The surface this binder covers is a small patch of β-strands, where valine, alanine and threonine side chains are ringed by loops rich in arginine and histidine. It belongs to an RNA-binding S4 domain-containing protein from Hyphomicrobiales. The 93-residue minibinder meets it with its second and fifth helices and nearby loops.

Target sequence: MPGTAPPPAGPEPARQRLDKWLWFTRVVKTRSLAARLVTEGHVRVNSVRVETAAKAVKPGDVVTVALERHVRVLKVLSSGERRGPAPEARTLYEDLAPRPAATPGDDAGEGPDDEAEADGTED

Starting binder: QPSDEEQFREIIEAMEDDPFARRVFRYLVREYGPAEFIEILRAMGFDLGRVRGDPGWFERNPEFIERLILEIAEYRRRRREEEEEEERRRRQQ

Computed backbone of the complex, before any changes:
Amino acid sequence: MPGTAPPPAGPEPARQRLDKWLWFTRVVKTRSLAARLVTEGHVRVNSVRVETAAKAVKPGDVVTVALERHVRVLKVLSSGERRGPAPEARTLYEDLAPRPAATPGDDAGEGPDDEAEADGTED
Amino acid sequence: QPSDEEQFREIIEAMEDDPFARRVFRYLVREYGPAEFIEILRAMGFDLGRVRGDPGWFERNPEFIERLILEIAEYRRRRREEEEEEERRRRQQ
């Protein structure tokens, strides 16, 4: 059987845009902030800085996010279908560097409490 | 010998062009204190002189930051276990 390539593997793992994933996991309060963190160089995937918010992540990837007041290191377990409540969001990742007991409000993610998307650029 | 705070300041200055690394290091020192931060860096074999002479070091060593975050978390877990064991022994007197 000369020249035959092997058949393609089965379906690829579900992939999801990094900005949506950060929003669905409740790492940030808004998708705009997620995109900003990525384009400003505050997010790494598998130790590589990512500056494109559309970068896809998949199960097994490790996402590191340097937020204004804390840092998250999250292993992707699955893509999300929506920004659900915090228990649903926690099923999307494994927290590799868990913090001491979170303060109230941490489940909403990083970002201002009002709905106006203020200039989110910080030092 | 420079103080722990001086060593931390030198590290931050060496990464002026890396906003990710600066945020991470500031967070780690604020959360865990400069002494524990420097102790863990030393235990990892980190050489401050190498970073001072090479401002692009963190860009070429991208996994170092994630490893540092995880090492500090493990260090703190181990220290808490030791403190709890010591407290149990004291209560048995």

All structures and effects here come from computer assessment of the interface, not from experiments. Each variant is made from the template, the best design so far. Residues are the binder's unless marked as the target's.

## Variant 1: three charged positions

R30 hydrogen-bonds to the backbone of target R69, E59 forms a salt bridge with target R49, and E63 grazes target S47. What do R30L, E59I and E63R do?

Result: They are expected to reduce affinity. No reliable binding mode emerges, perhaps because leucine and isoleucine cannot supply the polar links they replace.

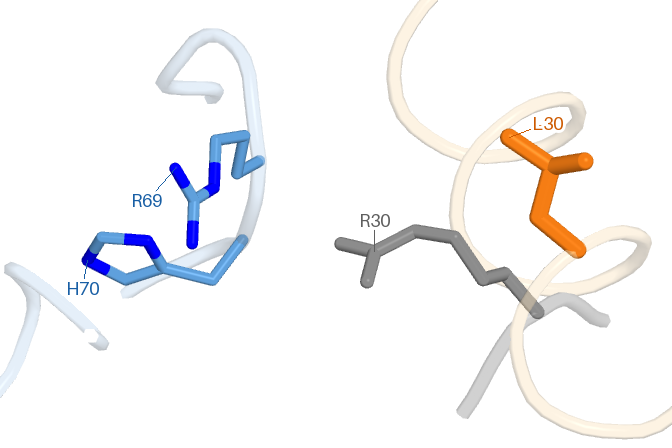
R30L beside target R69 and H70, with the old side chain gray, the new one orange and target residues blue. Dashes in these pictures mark polar contacts in a single prediction; some don't hold up in repeat predictions, and the text doesn't count them.

## Variant 2: tryptophan at 20

F20 nestles among target H42, R44, T64 and A66, E63 skims target S47, and E66 hydrogen-bonds to target S47 and T64. How do F20W, E63D and E66Q fare?

Result: Affinity is expected to fall. The new contacts are uncertain, but tryptophan may be too bulky for the phenylalanine site.

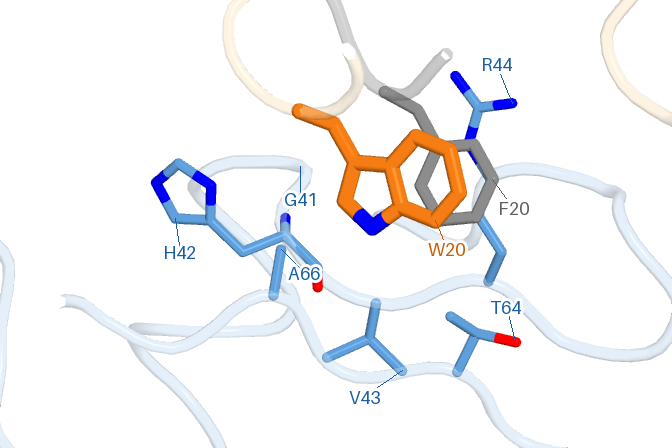
F20W with target H42, R44, T64 and A66.

## Variant 3: the start of helix 2

D18 pairs with target R44, which also lies against F20. What happens with D18P and F20L?

Result: The pair is expected to reduce affinity sharply, and the binder cannot be placed reliably. Losing both a negative charge and a flat ring probably loosens the hold around target R44.

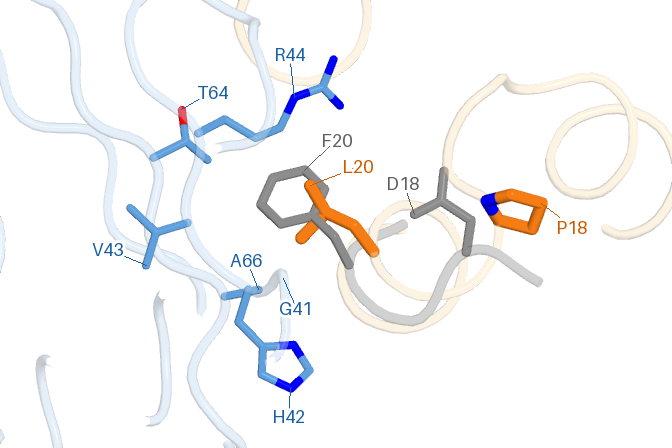
F20L and D18P near target H42, R44 and T64.

## Variant 4: positions 19, 23 and 66

P19 and R23 touch target H42. R23 also meets target L67 and hydrogen-bonds to the backbone of target A66, while E66 bonds to target S47 and T64. What follows from P19T, R23Y and E66A?

Result: A large reduction in affinity is expected, with no dependable complex. Tyrosine may be unable to reproduce arginine's bond to the backbone.

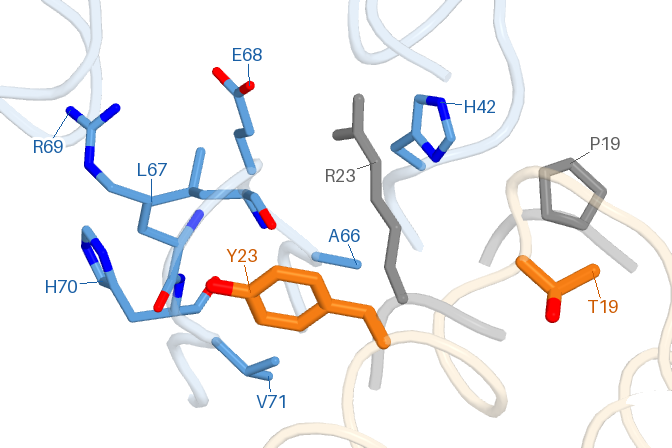
R23Y and P19T, overlaid on the earlier design's pose, near target H42, A66 and L67.

## Variant 5: methionines and a leucine

D18 pairs with target R44, V24 rests on target V71, and R30 bonds to the backbone of target R69. How does the site take D18M, V24L and R30M?

Result: These are expected to reduce affinity greatly. The arrangement is unresolved, though lost polar links and crowding at position 24 are plausible causes.

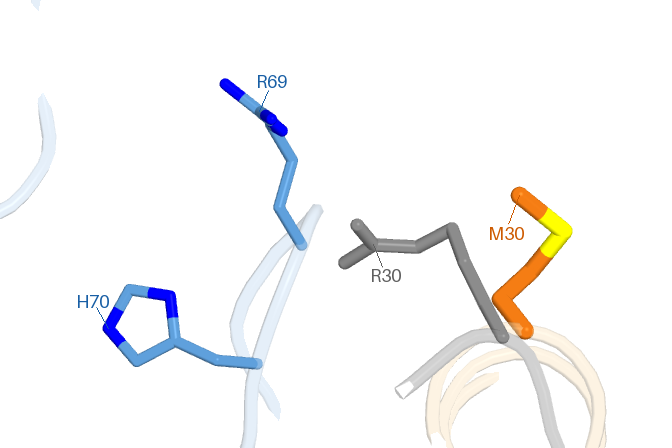
R30M near target R69 and H70.

## Variant 6: tyrosine at 20

F20 sits between target H42 and T64, E31 has no lasting partner, and E66 bonds to target S47 and T64. What about F20Y, E31D and E66Q?

Result: Expected affinity drops steeply. With no trustworthy structure, one guess is that tyrosine's hydroxyl is costly to bury.

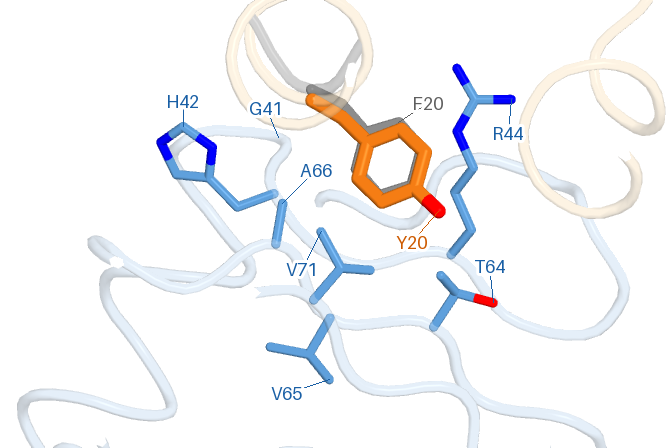
F20Y among target H42, R44, T64 and A66.

## Variant 7: a ring and two amides

P19 and F20 both contact target H42, and E66 reaches target S47 and T64. What do P19Y, F20Q and E66N bring?

Result: They are expected to reduce affinity substantially and leave the binder's position unclear. Flexible, polar glutamine is probably a poor substitute for a packed ring.

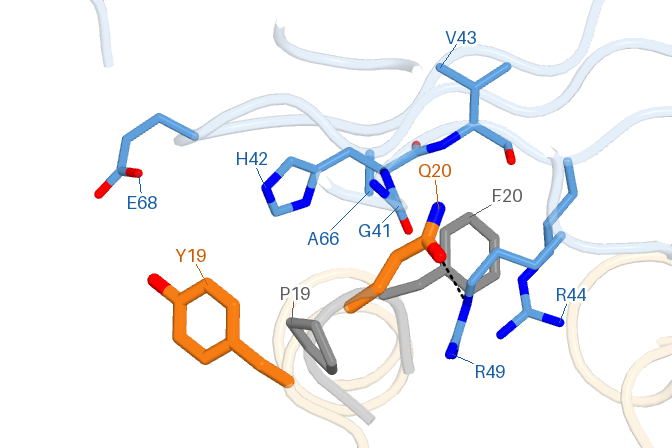
F20Q and P19Y near target H42, R44 and A66.

## Variant 8: three glutamates

E59 pairs with target R49, E63 brushes target S47, and E66 bonds to target S47 and T64. What is the effect of E59R, E63F and E66A?

Result: Much lower affinity is expected. The contacts cannot be trusted, but arginine at 59 may repel target R49.

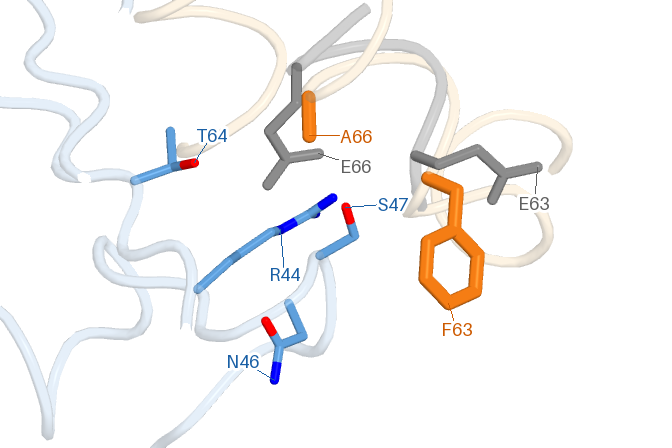
E66A and E63F with target R44, S47 and T64.

## Variant 9: along helix 5

I65 lightly touches target R44, E66 bonds to target S47 and T64, and I69 lies on target V71 and V73. How do I65V, E66Y and I69Q compare?

Result: The set is expected to reduce affinity heavily, with no convincing fit. An amide likely suits the two valines poorly. The starting design is still the template.

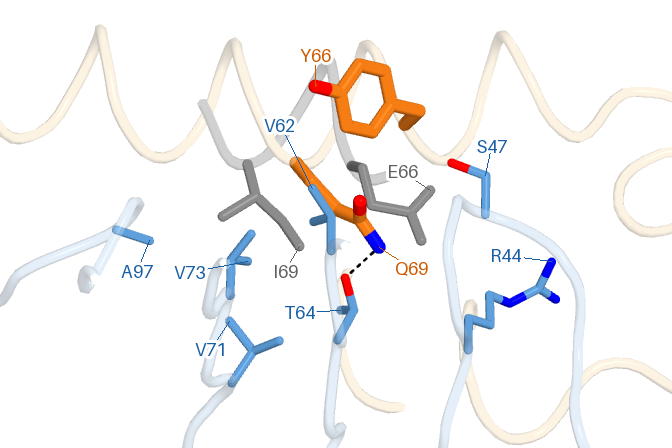
E66Y and I69Q facing target S47, T64, V71 and V73.

## Variant 10: positions 66 and 70

E66 bonds to target S47 and T64, and L70 leans on target L96. What comes of E66Q and L70I?

Result: They are expected to enhance affinity, and both enter the template. Q66 now lies against target V62 and V73, while I70 touches target V73 as well as L96. Better packing apparently outweighs losing E66's hydrogen bonds and one from P62's backbone to target R44. This suggests that E66Q's companions caused the losses in variants 2 and 6.

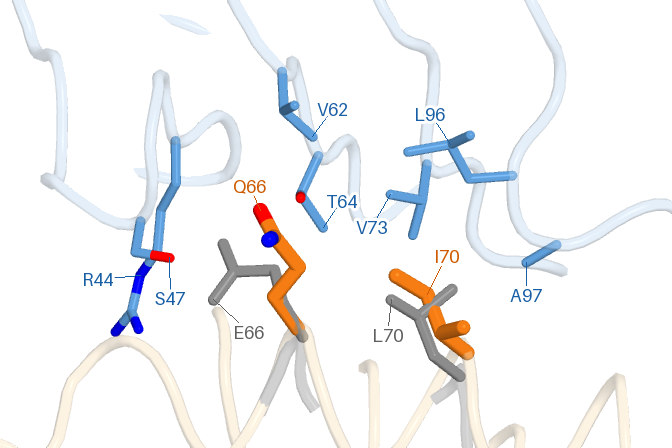
E66Q and L70I with target V62, T64, V73 and L96.

## Variant 11: the tail of helix 5

Neither R79 nor E83 keeps contact with the target. Do R79K and E83R matter?

Result: Affinity is expected to stay about level, so the template stands. The new side chains also miss the target, which likely explains it.

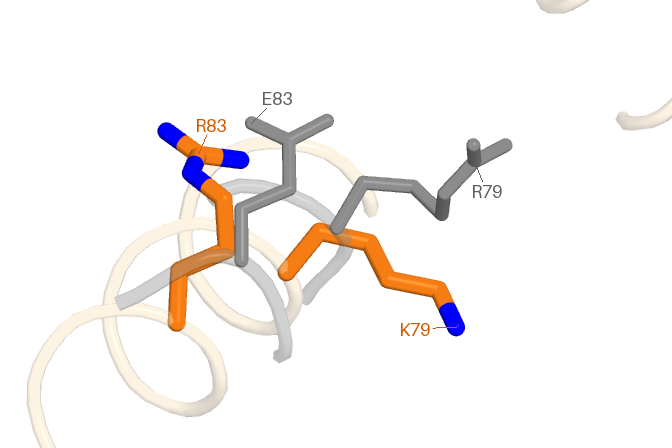
R79K and E83R, with no target residue near enough to draw.

## Variant 12: a serine and two arginines

A73 touches target A97, while E5 and E87 have no regular partners. What do E5R, A73S and E87R change?

Result: Enhanced affinity is expected, and all three are carried forward. S73 keeps the contact and adds a hydrogen bond to the backbone of target P98. Its small hydroxyl is a plausible cause, though the charge reversals may contribute.

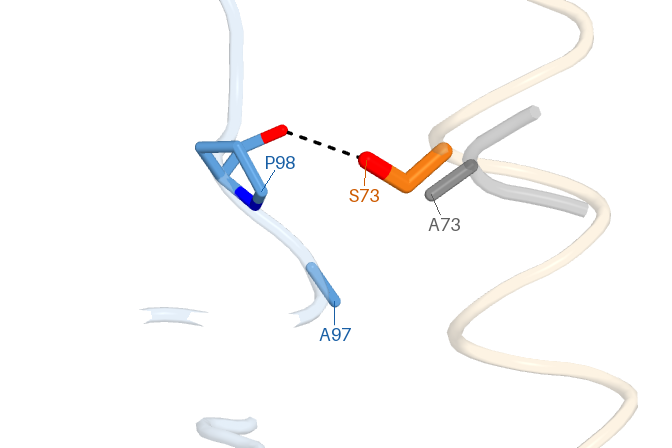
A73S beside target A97 and P98.

## Variant 13: rearranged charges

R23 lies along target H42 and A66 to E68, bonding to the backbone. E59 pairs with target R49, and E63 grazes target S47. Where do R23E, E59D and E63K lead?

Result: They are expected to reduce affinity severely, and the complex becomes uncertain. Glutamate cannot donate arginine's hydrogen bond and may be repelled by target E68.

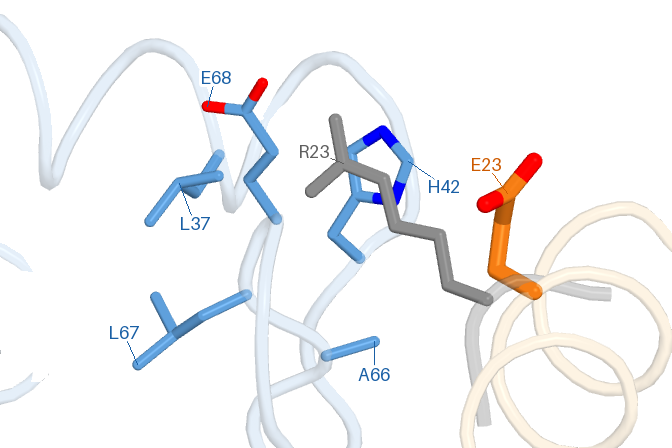
R23E near target H42, A66, L67 and E68.

## Variant 14: valine at 27

Y27 covers target R69, H70 and V71, whereas P34 and K79's predecessor R79 hold no steady contacts. How do Y27V, P34L and R79K perform?

Result: This trio is expected to enhance affinity and joins the template. V27 retains target H70 and V71, R30 bonds to the backbone of target E68, and Q66 returns to target V73, while R23 leaves target E68. The helices may settle differently, but no single mutation can be credited.

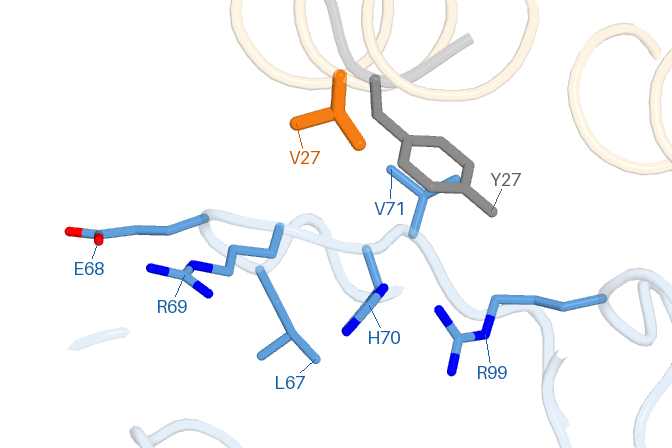
Y27V with target E68, R69, H70 and V71.

## Variant 15: aromatics at 27 and 38

V27 contacts target H70 and V71, and I38 has no stable target partner. What if V27Y is combined with I38F?

Result: Little change in affinity is expected, and neither is kept. Y27 regains target R69, R30 bonds to that residue's backbone, and D18 pairs with target R49, but Q66 loses target V73. These shifts may cancel, casting doubt on valine alone as the source of the previous gain.

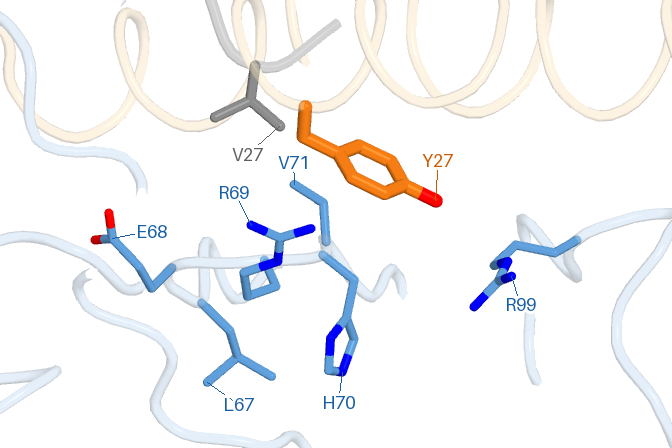
V27Y with target R69, H70 and V71.

## Variant 16: positions 16, 29 and 69

I69 rests on target V71 and V73, while E16 and V29 lack consistent contacts. What do E16R, V29R and I69V do?

Result: They are expected to leave affinity much the same and are not adopted. V69 reaches both valines, so a smaller nonpolar group seems sufficient. F20 gains target V43 and R23 bonds to target H42, perhaps offsetting the loss of R30's hydrogen bond and E59's salt bridge.

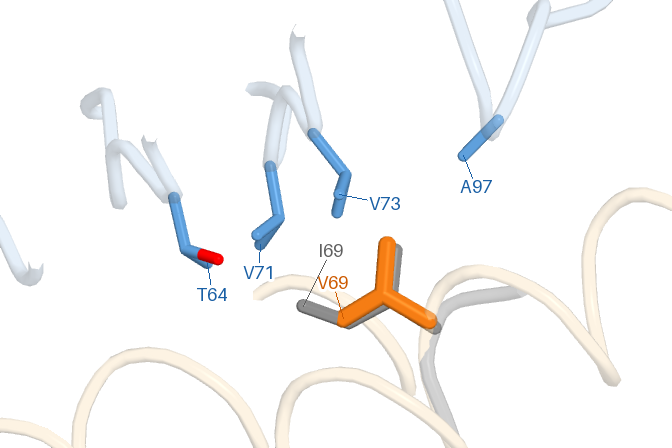
I69V against target V71 and V73.

## Variant 17: leucine at 66

In this template, E31 pairs with target R99, E63 skims target S47, and Q66 touches target V73. How do E31T, E63R and Q66L fare?

Result: Expected affinity holds roughly steady, leaving the template unchanged. L66 meets target V62 and V73, while T31 and R63 only graze target R69 and S47, respectively. Leucine's packing may compensate for losing the salt bridge, R30's hydrogen bond and I70's contact with target L96.

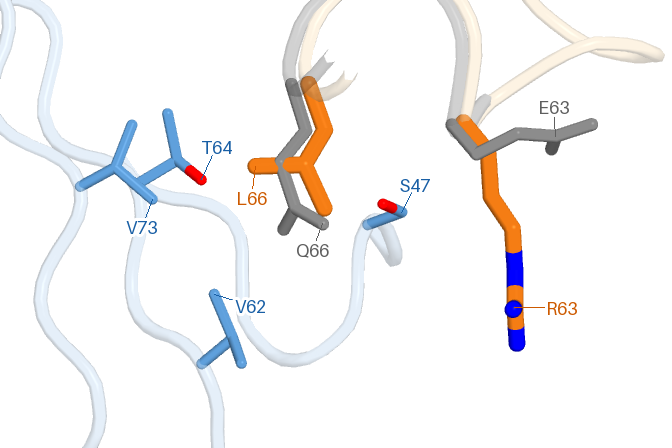
Q66L and E63R near target S47, V62 and V73.

## Variant 18: helix 2 and a loop

V27 touches target H70 and V71, E59 pairs with target R49, and P62 rests on target S47. What follows from V27W, E59I and P62A?

Result: They are expected to reduce affinity greatly. W27 keeps valine's partners, A62 adds target R44, and P19, R23 and E63 gain packing. However, I59 disengages and R30 loses its backbone bond. Variant 16 tolerates losing both polar links, so tryptophan's bulk or a loop loosened without proline may matter too.

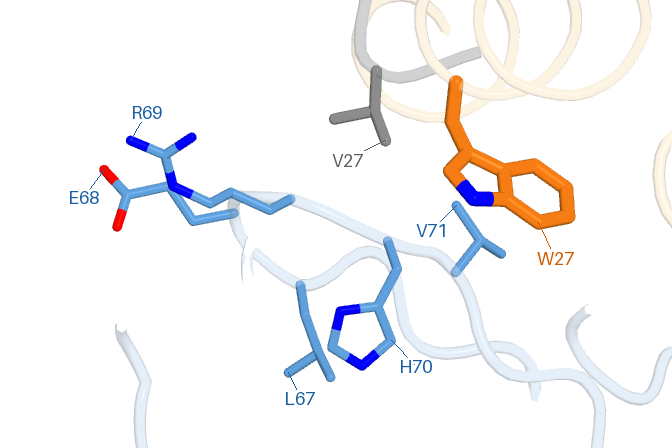
V27W beside target E68, H70 and V71.

## Variant 19: rings at 20 and 28

F20 sits among target H42, R44, T64 and A66, L28 touches target V71, and E63 brushes target S47. What about F20Y, L28F and E63K?

Result: Reduced affinity is expected. All three keep their partners. Elsewhere, R23 gains target L67, R76 gains target P100, and I70 loses target V73. The contacts give no clear explanation, though the added hydroxyl or bulk may strain the fit.

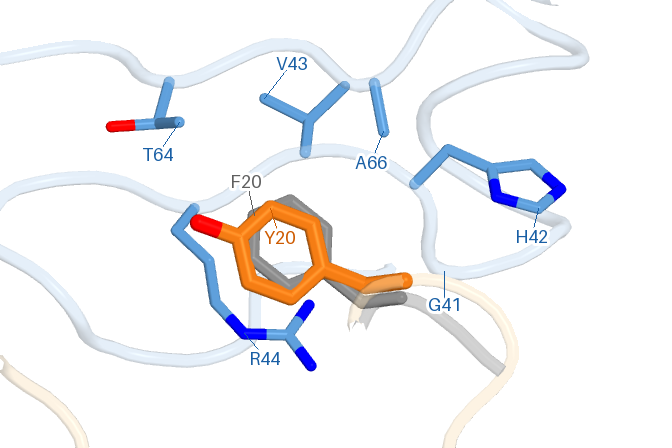
F20Y surrounded by target H42, R44, T64 and A66.

## What this target wants

The best design is variant 14, carrying E5R, Y27V, P34L, E66Q, L70I, A73S, R79K and E87R. Its interface is confidently modelled, and its predicted affinity is far above that of the starting binder.

Final binder: QPSDREQFREIIEAMEDDPFARRVFRVLVREYGLAEFIEILRAMGFDLGRVRGDPGWFERNPEFIQRLIIEISEYRRRKREEEEEERRRRRQQ

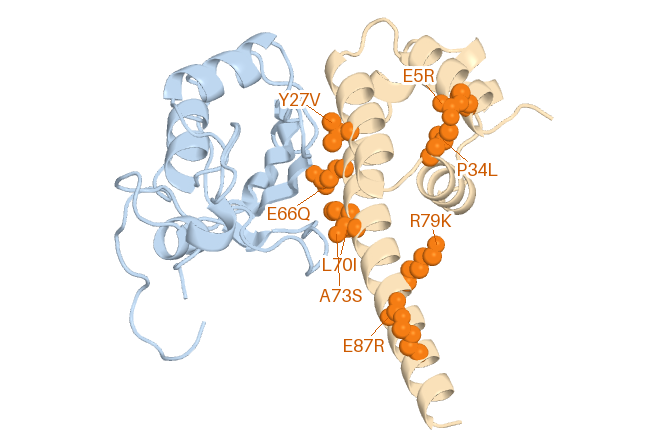
The final complex, with the target pale blue, the binder pale orange and side chains that differ from the start as orange spheres.

On helix 2, the predictions favor phenylalanine at 20, against target H42, R44, T64 and A66, and arginine at 23, bonding to the backbone of target A66. Every variant replacing either fares worse, though always alongside other mutations.

They also favor moderately sized nonpolar side chains at 24, 27, 28, 69 and 70, covering target V71, V73 and L96. Tyrosine appears acceptable at 27, as does valine at 69. Position 66 suits uncharged glutamine or leucine, and serine at 73 can reach the backbone of target P98.

Around the rim, the favored design sets D18, E31 and E59 against target R44, R99 and R49, respectively, and offers R30 to the target's loop backbone, although some of these links can lapse at little predicted cost. The combinations to avoid are those that strip the charge from 18, 30 or 59, put a polar group at 69, or pair tryptophan at 27 with changes to the loop at 59 and 62.